A tyrosine on a helix of Rpo5, an RNA polymerase subunit from TACK group archaea, lay among aliphatic and charged side chains at the site addressed by an antibody Fv. All structures and binding outcomes reported here were computed, and none was measured in an assay.

Target sequence: MRSSSKKKIDISNHELVPKHEILQLEEAYKLVKELGIKPEQLPWIRASDPVAKSIGAKPGDIIKITRKSPFTGESVTYRYVITG

Starting Fv: VH: QVQLQQSDAELVKPGASVKISCKASGYTFTKKYIHWAKQKPEQGLEWIGYIKPGNGNTKYNEKFKGKATLTADKSSSTAYMQLNSLTSEDSAVYFCKRNYSGHWGQGTTLTVSS VL: DIQMTQSPASLSVSVGETVTITCRASENINGYLAWYQQKQGKSPQLLVYAAKALEDGVPSRFSGSGSGTQYSLKINSLQSEDFGSYYCQHDYDDPGTFGGGTRLEIK

Numbering is sequential along each chain. Binder residues are marked HC (heavy chain) or LC (light chain), and unmarked residues belong to the target. Initially, that tyrosine, Y29, contacted LC Y32, LC Y49, LC A50 and LC D91. Each candidate was built from, and compared with, the best design so far, the incumbent.

## Candidate 1

Following HC Y50H + LC Y32R, the target was predicted to be bound far worse than by the starting design. No reliable pose emerged. LC Y32, in CDR-L1, had packed against L25, Y29, V32 and P39, a largely nonpolar patch probably ill suited to arginine. HC Y50 had no steady contact, but its role was not tested separately.

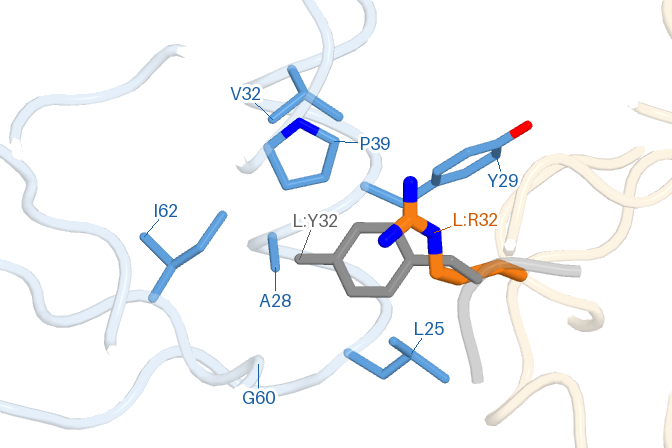
LC Y32R near target L25, Y29, V32 and P39, with the old side chain gray, the new one orange and target residues blue. These views use one predicted model apiece and draw its polar contacts as dashes; the text follows the consensus of the predictions, so the two can differ.

## Candidate 2

With HC Y100D, the modelled complex seemed more tightly bound, and this candidate became the incumbent. The CDR-H3 tyrosine had rested against K33, whereas the aspartate lay near the like-charged E34, which does not explain a gain. The benefit may have come from a new backbone hydrogen bond between HC N99 and K33.

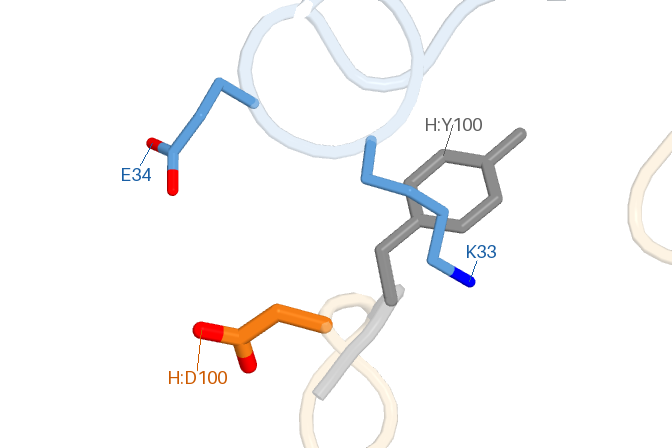
HC Y100D beside target K33 and E34, with the old binder laid onto the new pose.

## Candidate 3

According to the prediction, HC Y33I + LC A50F + LC Y92A made the binder far worse at holding the target. Its placement became uncertain. The substitutions removed side chains that hydrogen-bonded to the G36 backbone (HC Y33) and to E40 and Y80 (LC Y92). Phenylalanine may also have crowded L25 and Y29, where LC A50 had fitted.

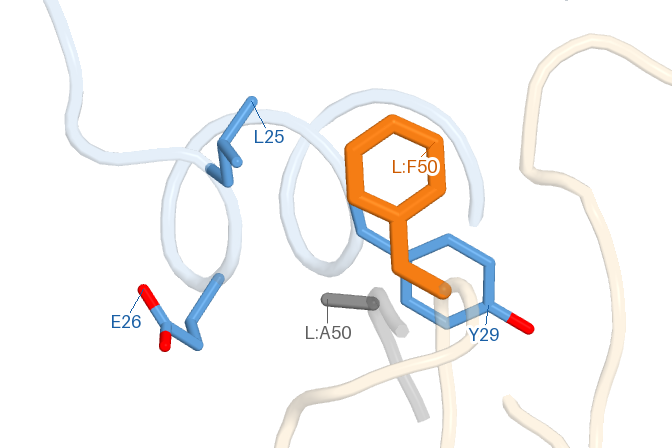
LC A50F beside target L25, E26 and Y29.

## Candidate 4

The HC Y33Q + HC D100Y variant was expected to associate about as readily as the incumbent, which was retained. HC Q33, in CDR-H1, hydrogen-bonded to the backbone of K33 and E34 instead of G36. The restored HC Y100 packed against Y29, K30 and K33, while HC N99 lost its backbone bond. The glutamine may have offset the reversal of the earlier gain.

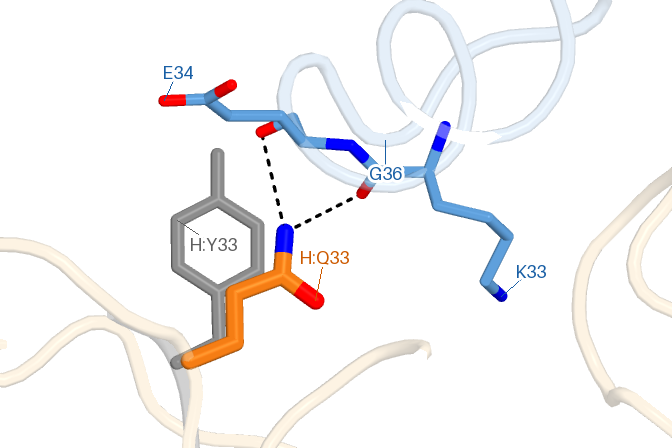
HC Y33Q near target K33, E34 and G36, with the old binder laid onto the new pose.

## Candidate 5

After HC N99E + LC G31S, predicted affinity was far lower, and no dependable binding mode was found. HC N99 had hydrogen-bonded to the K33 backbone, and glutamate cannot donate such a bond through its side chain. LC G31 had only grazed L25. Either substitution could have been responsible.

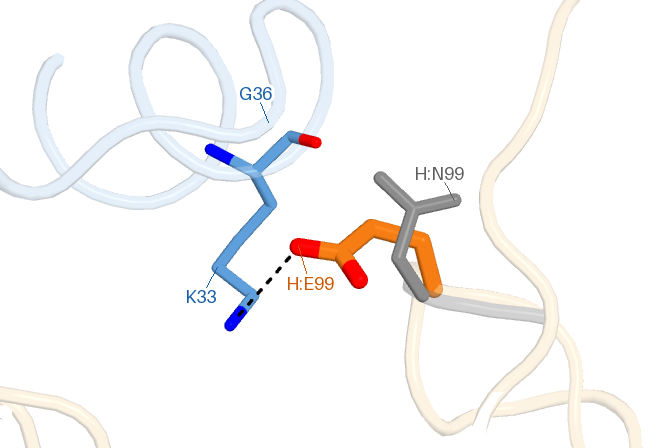
HC N99E near target K33 and G36.

## Candidate 6

LC G31L rendered the binder far less potent at binding in the model, leaving its pose unresolved. The glycine's marginal contact with L25 did not account for so large a loss. CDR-L1 may lack room here, or need a backbone conformation that favors glycine.

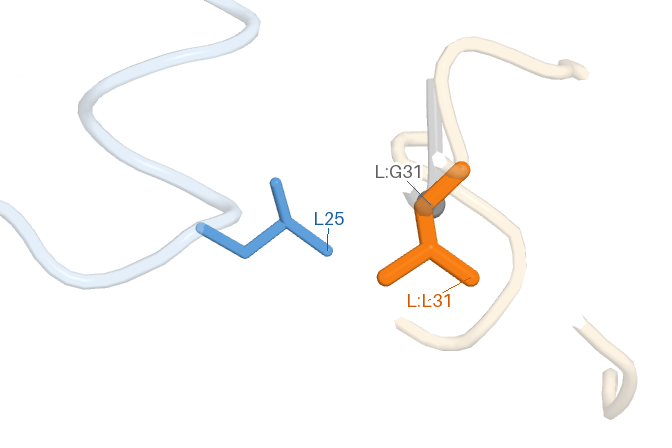
LC G31L beside target L25.

## Candidate 7

Following HC K32N + LC Y32S + LC D93E, computed binding was far worse than the incumbent's. The complex could not be modelled with confidence. Asparagine removed the charge that paired HC K32 with E34, and serine was probably too small to cover the patch under LC Y32. LC E93 kept the charge that had paired with K38, on a longer side chain.

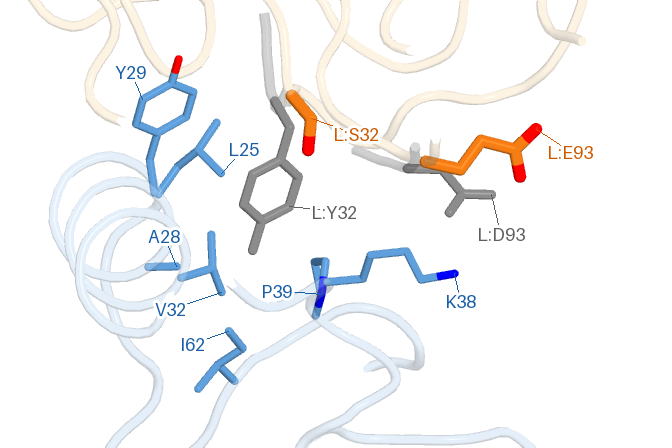
LC Y32S + LC D93E laid onto the earlier design's pose, near target L25, Y29, V32, K38 and P39.

## Candidate 8

With LC Y32L + LC Y92N, the predicted complex seemed far more loosely bound and had no well-defined arrangement. Leucine kept nonpolar character but lacked the broad ring that had spanned L25, A28, Y29, V32 and P39. Asparagine was probably too short to reach E40 and Y80 as LC Y92 had. The two effects were not separated.

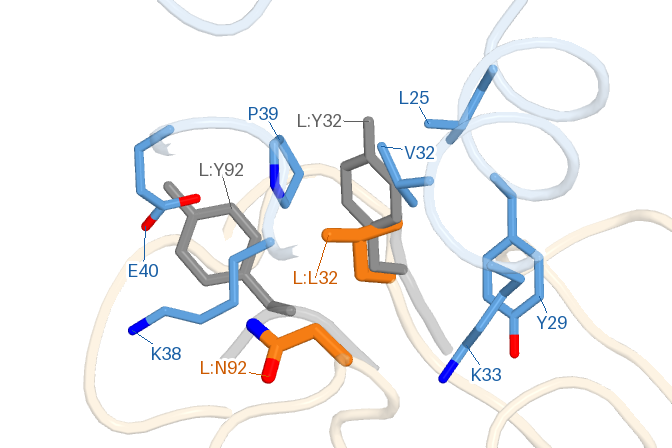
LC Y32L + LC Y92N near target L25, Y29, V32, P39 and E40.

## Candidate 9

By the prediction, LC N30W + LC D91Y left the binder far less able to hold the target. No credible pose remained. LC D91, in CDR-L3, had hydrogen-bonded to Y29 and formed a salt bridge with K33, a pairing unavailable to tyrosine. Tryptophan also added bulk where LC N30 had just brushed L25, G60 and Y80.

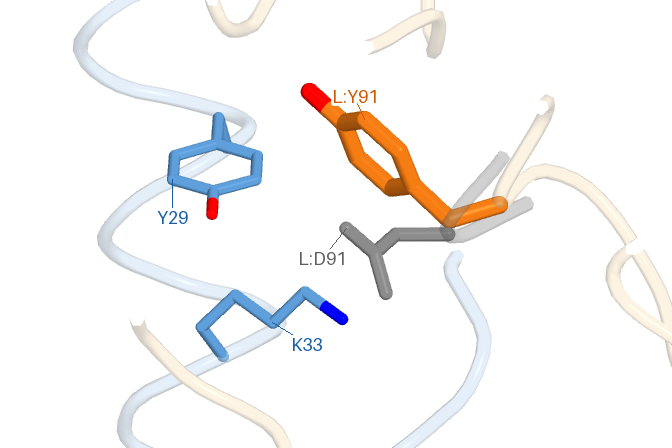
LC D91Y beside target Y29 and K33.

## Candidate 10

The LC Y92R variant was predicted to associate about as readily as the incumbent and was not carried forward. A salt bridge with E40 replaced the tyrosine's packing against P39 and E40 and its hydrogen bonds to E40 and Y80. A long side chain able to engage E40 apparently sufficed, even without a ring.

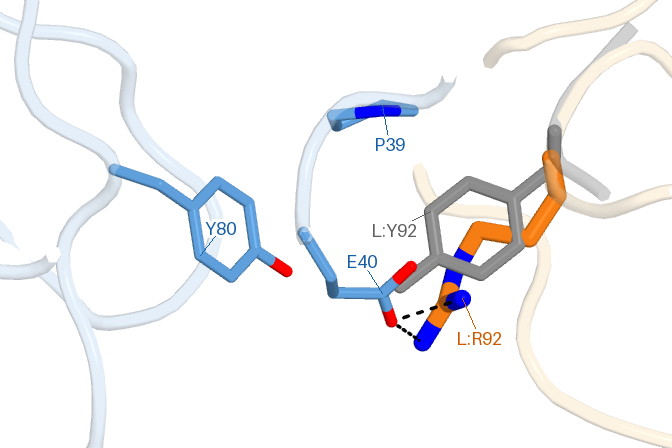
LC Y92R near target P39, E40 and Y80.

## Candidate 11

After LC L33I + LC A51V, computed affinity was higher, and both substitutions entered the incumbent. LC V51, in CDR-L2, packed against L25, whereas the alanine had made no steady contact. LC I33, like the leucine, only skimmed Y29. The added nonpolar contact was the likelier cause, although it was not isolated.

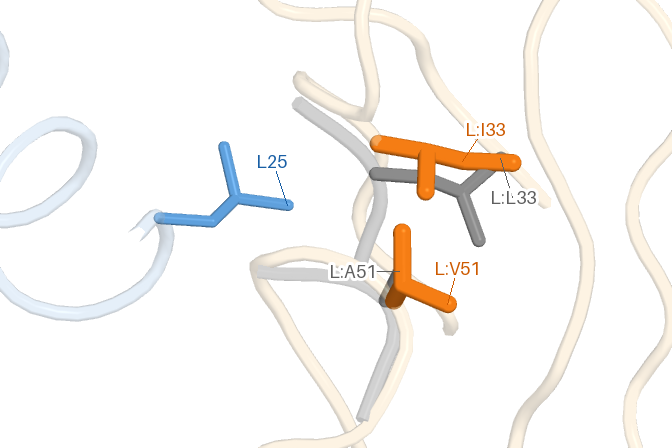
LC L33I + LC A51V near target L25.

## Candidate 12

HC K32R + LC D94N rendered the binder less potent in predicted binding. The arginine kept the salt bridge with E34 and added packing and a hydrogen bond to its backbone. However, LC N94 gave up the aspartate's contact with K38 and merely grazed G36, against which HC Y33 no longer packed. Removing an acid near K38 may have outweighed the additions.

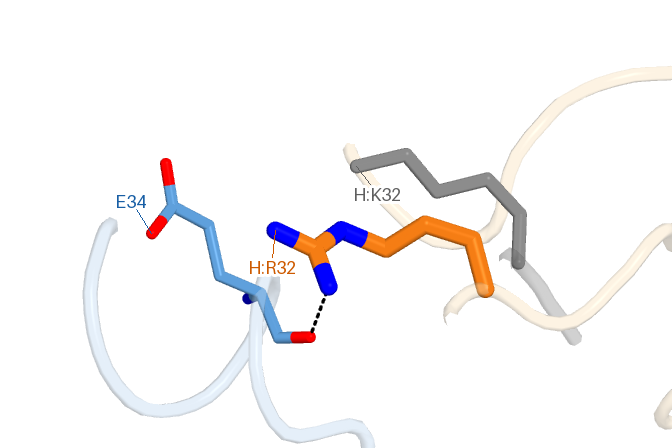
HC K32R beside target E34.

## Candidate 13

Following HC K32R + HC Y33Q + HC I34M, the target was expected to be bound better, and the candidate became the incumbent. HC R32 packed against E34 without the former salt bridge. HC Q33 kept a hydrogen bond to the G36 backbone, though not to L35, and HC K52 gained one to G36. HC K97 no longer lay near the like-charged K33, and HC M34 made no steady contact. Backbone bonding and reduced repulsion may both have helped.

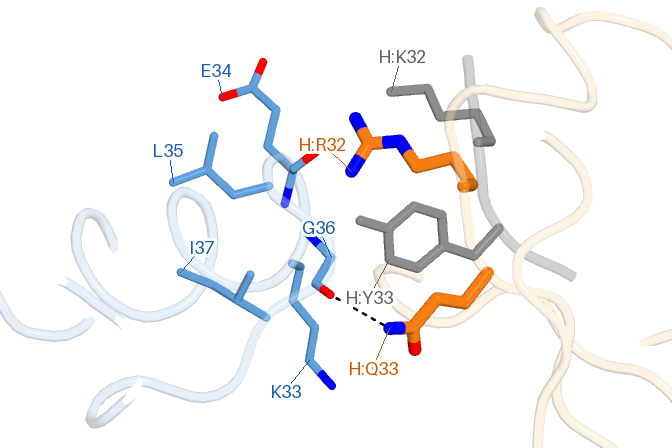
HC Y33Q + HC K32R near target K33, E34, L35 and G36.

## Candidate 14

With LC Y49P + LC A50D + LC D94G, the modelled complex seemed far looser, and its geometry was uncertain. The framework residue LC Y49 had packed against E26, Y29 and K30 and hydrogen-bonded to E26 and K30, a role proline could hardly fill. LC D50 probably brought an acid close to E26, and LC G94 removed a salt bridge with K38.

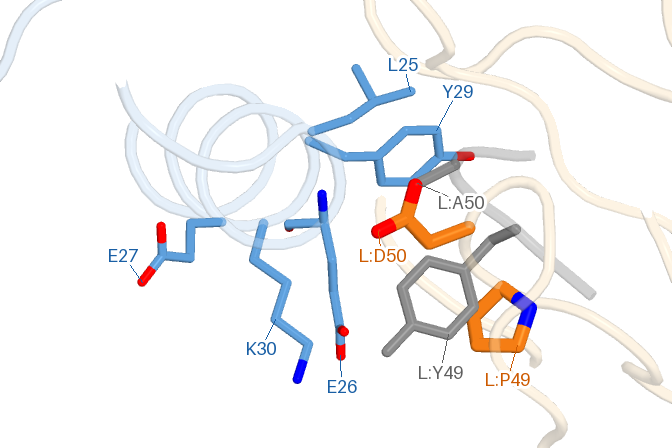
LC A50D + LC Y49P laid onto the earlier design's pose, near target L25, E26, Y29 and K30.

## Candidate 15

According to the prediction, LC N30R + LC D93I made the binder better at holding the target, and both were retained. Where the asparagine had made only glancing contacts, LC R30 hydrogen-bonded to the P59 backbone and packed against G60. LC I93 remained marginal to K38, and HC R32 lost its packing against E34. Arginine's longer reach was a plausible but unisolated explanation.

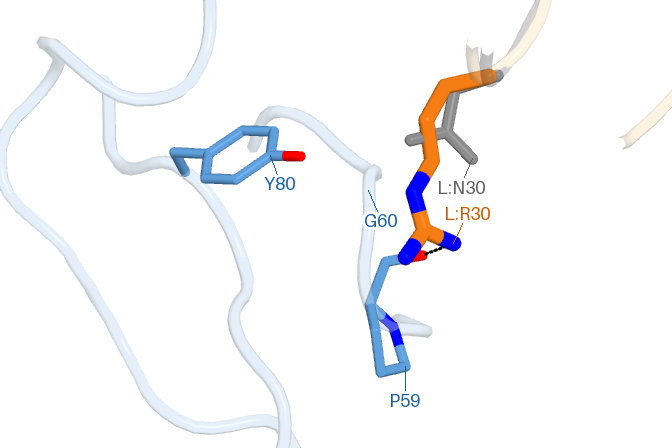
LC N30R near target P59, G60 and Y80.

## Candidate 16

The LC G31A + LC V51S variant was computed to associate far less readily than the incumbent. LC A31 packed against L25, but LC S51 lost the valine's contact with that residue, and LC Y32 also lost its own. Even a methyl group at LC position 31 may have displaced better packing, although the serine could equally have contributed.

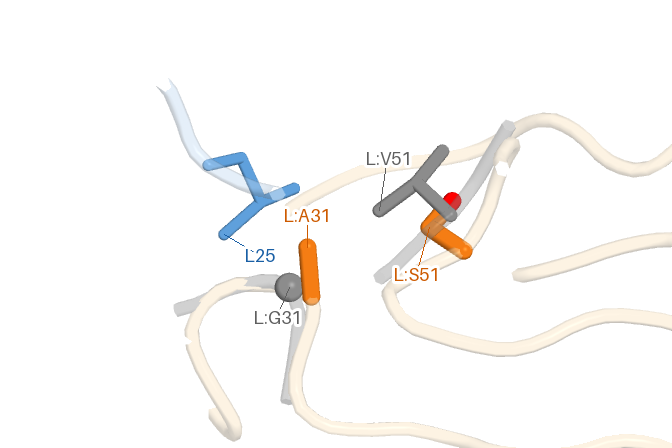
LC G31A + LC V51S beside target L25.

## Candidate 17

After LC A50R + LC I93F, predicted affinity was far lower. LC R50 kept the alanine's contacts with L25 and Y29 but lost E26, forming no salt bridge there. LC F93 packed against K38, and LC D91 gained a hydrogen bond to Y29. However, LC R30 lost P59 and G60, and HC N99 lost its backbone bond to K33, suggesting that the added bulk shifted the binder.

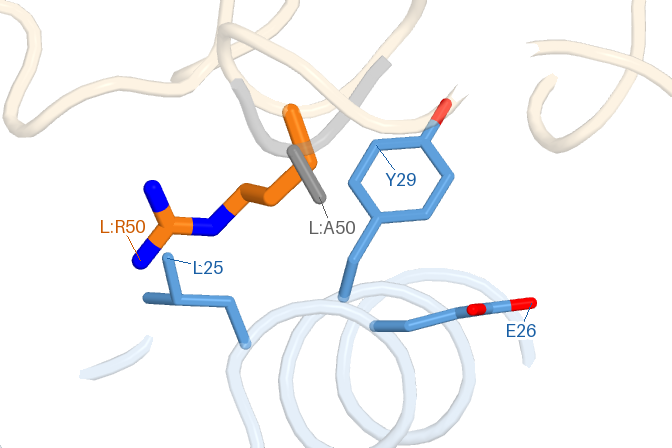
LC A50R near target L25, E26 and Y29.

## Final design and target preferences

Candidate 15 was best overall, with a confidently modelled interface and far better predicted binding than the start. It carried HC K32R + HC Y33Q + HC I34M + HC Y100D + LC N30R + LC L33I + LC A51V + LC D93I.

Final Fv: VH: QVQLQQSDAELVKPGASVKISCKASGYTFTKRQMHWAKQKPEQGLEWIGYIKPGNGNTKYNEKFKGKATLTADKSSSTAYMQLNSLTSEDSAVYFCKRNDSGHWGQGTTLTVSS VL: DIQMTQSPASLSVSVGETVTITCRASENIRGYIAWYQQKQGKSPQLLVYAVKALEDGVPSRFSGSGSGTQYSLKINSLQSEDFGSYYCQHDYIDPGTFGGGTRLEIK

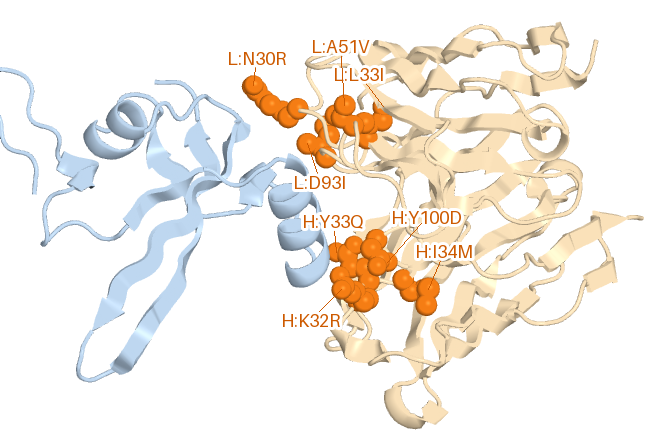
The whole final complex, with the target pale blue, the binder pale orange and side chains that differ from the start as orange spheres.

The predictions favored close packing around L25 and Y29, with tyrosines at LC 32 and LC 49, alanine at LC 50 and valine at LC 51. They favored acids at LC 91 and LC 94 facing K33 and K38, and tyrosine or arginine at LC 92 to engage E40. Exposed target backbone suited hydrogen-bonding residues: HC N99 at K33, HC Q33 and HC K52 at G36, and LC R30 at P59.

The predictions disfavored replacing LC G31 or LC Y32, adding bulk or charge at LC 50, and removing the acids facing the lysines. Of these, only LC G31L was tested alone, so the others remained inferences from combined substitutions.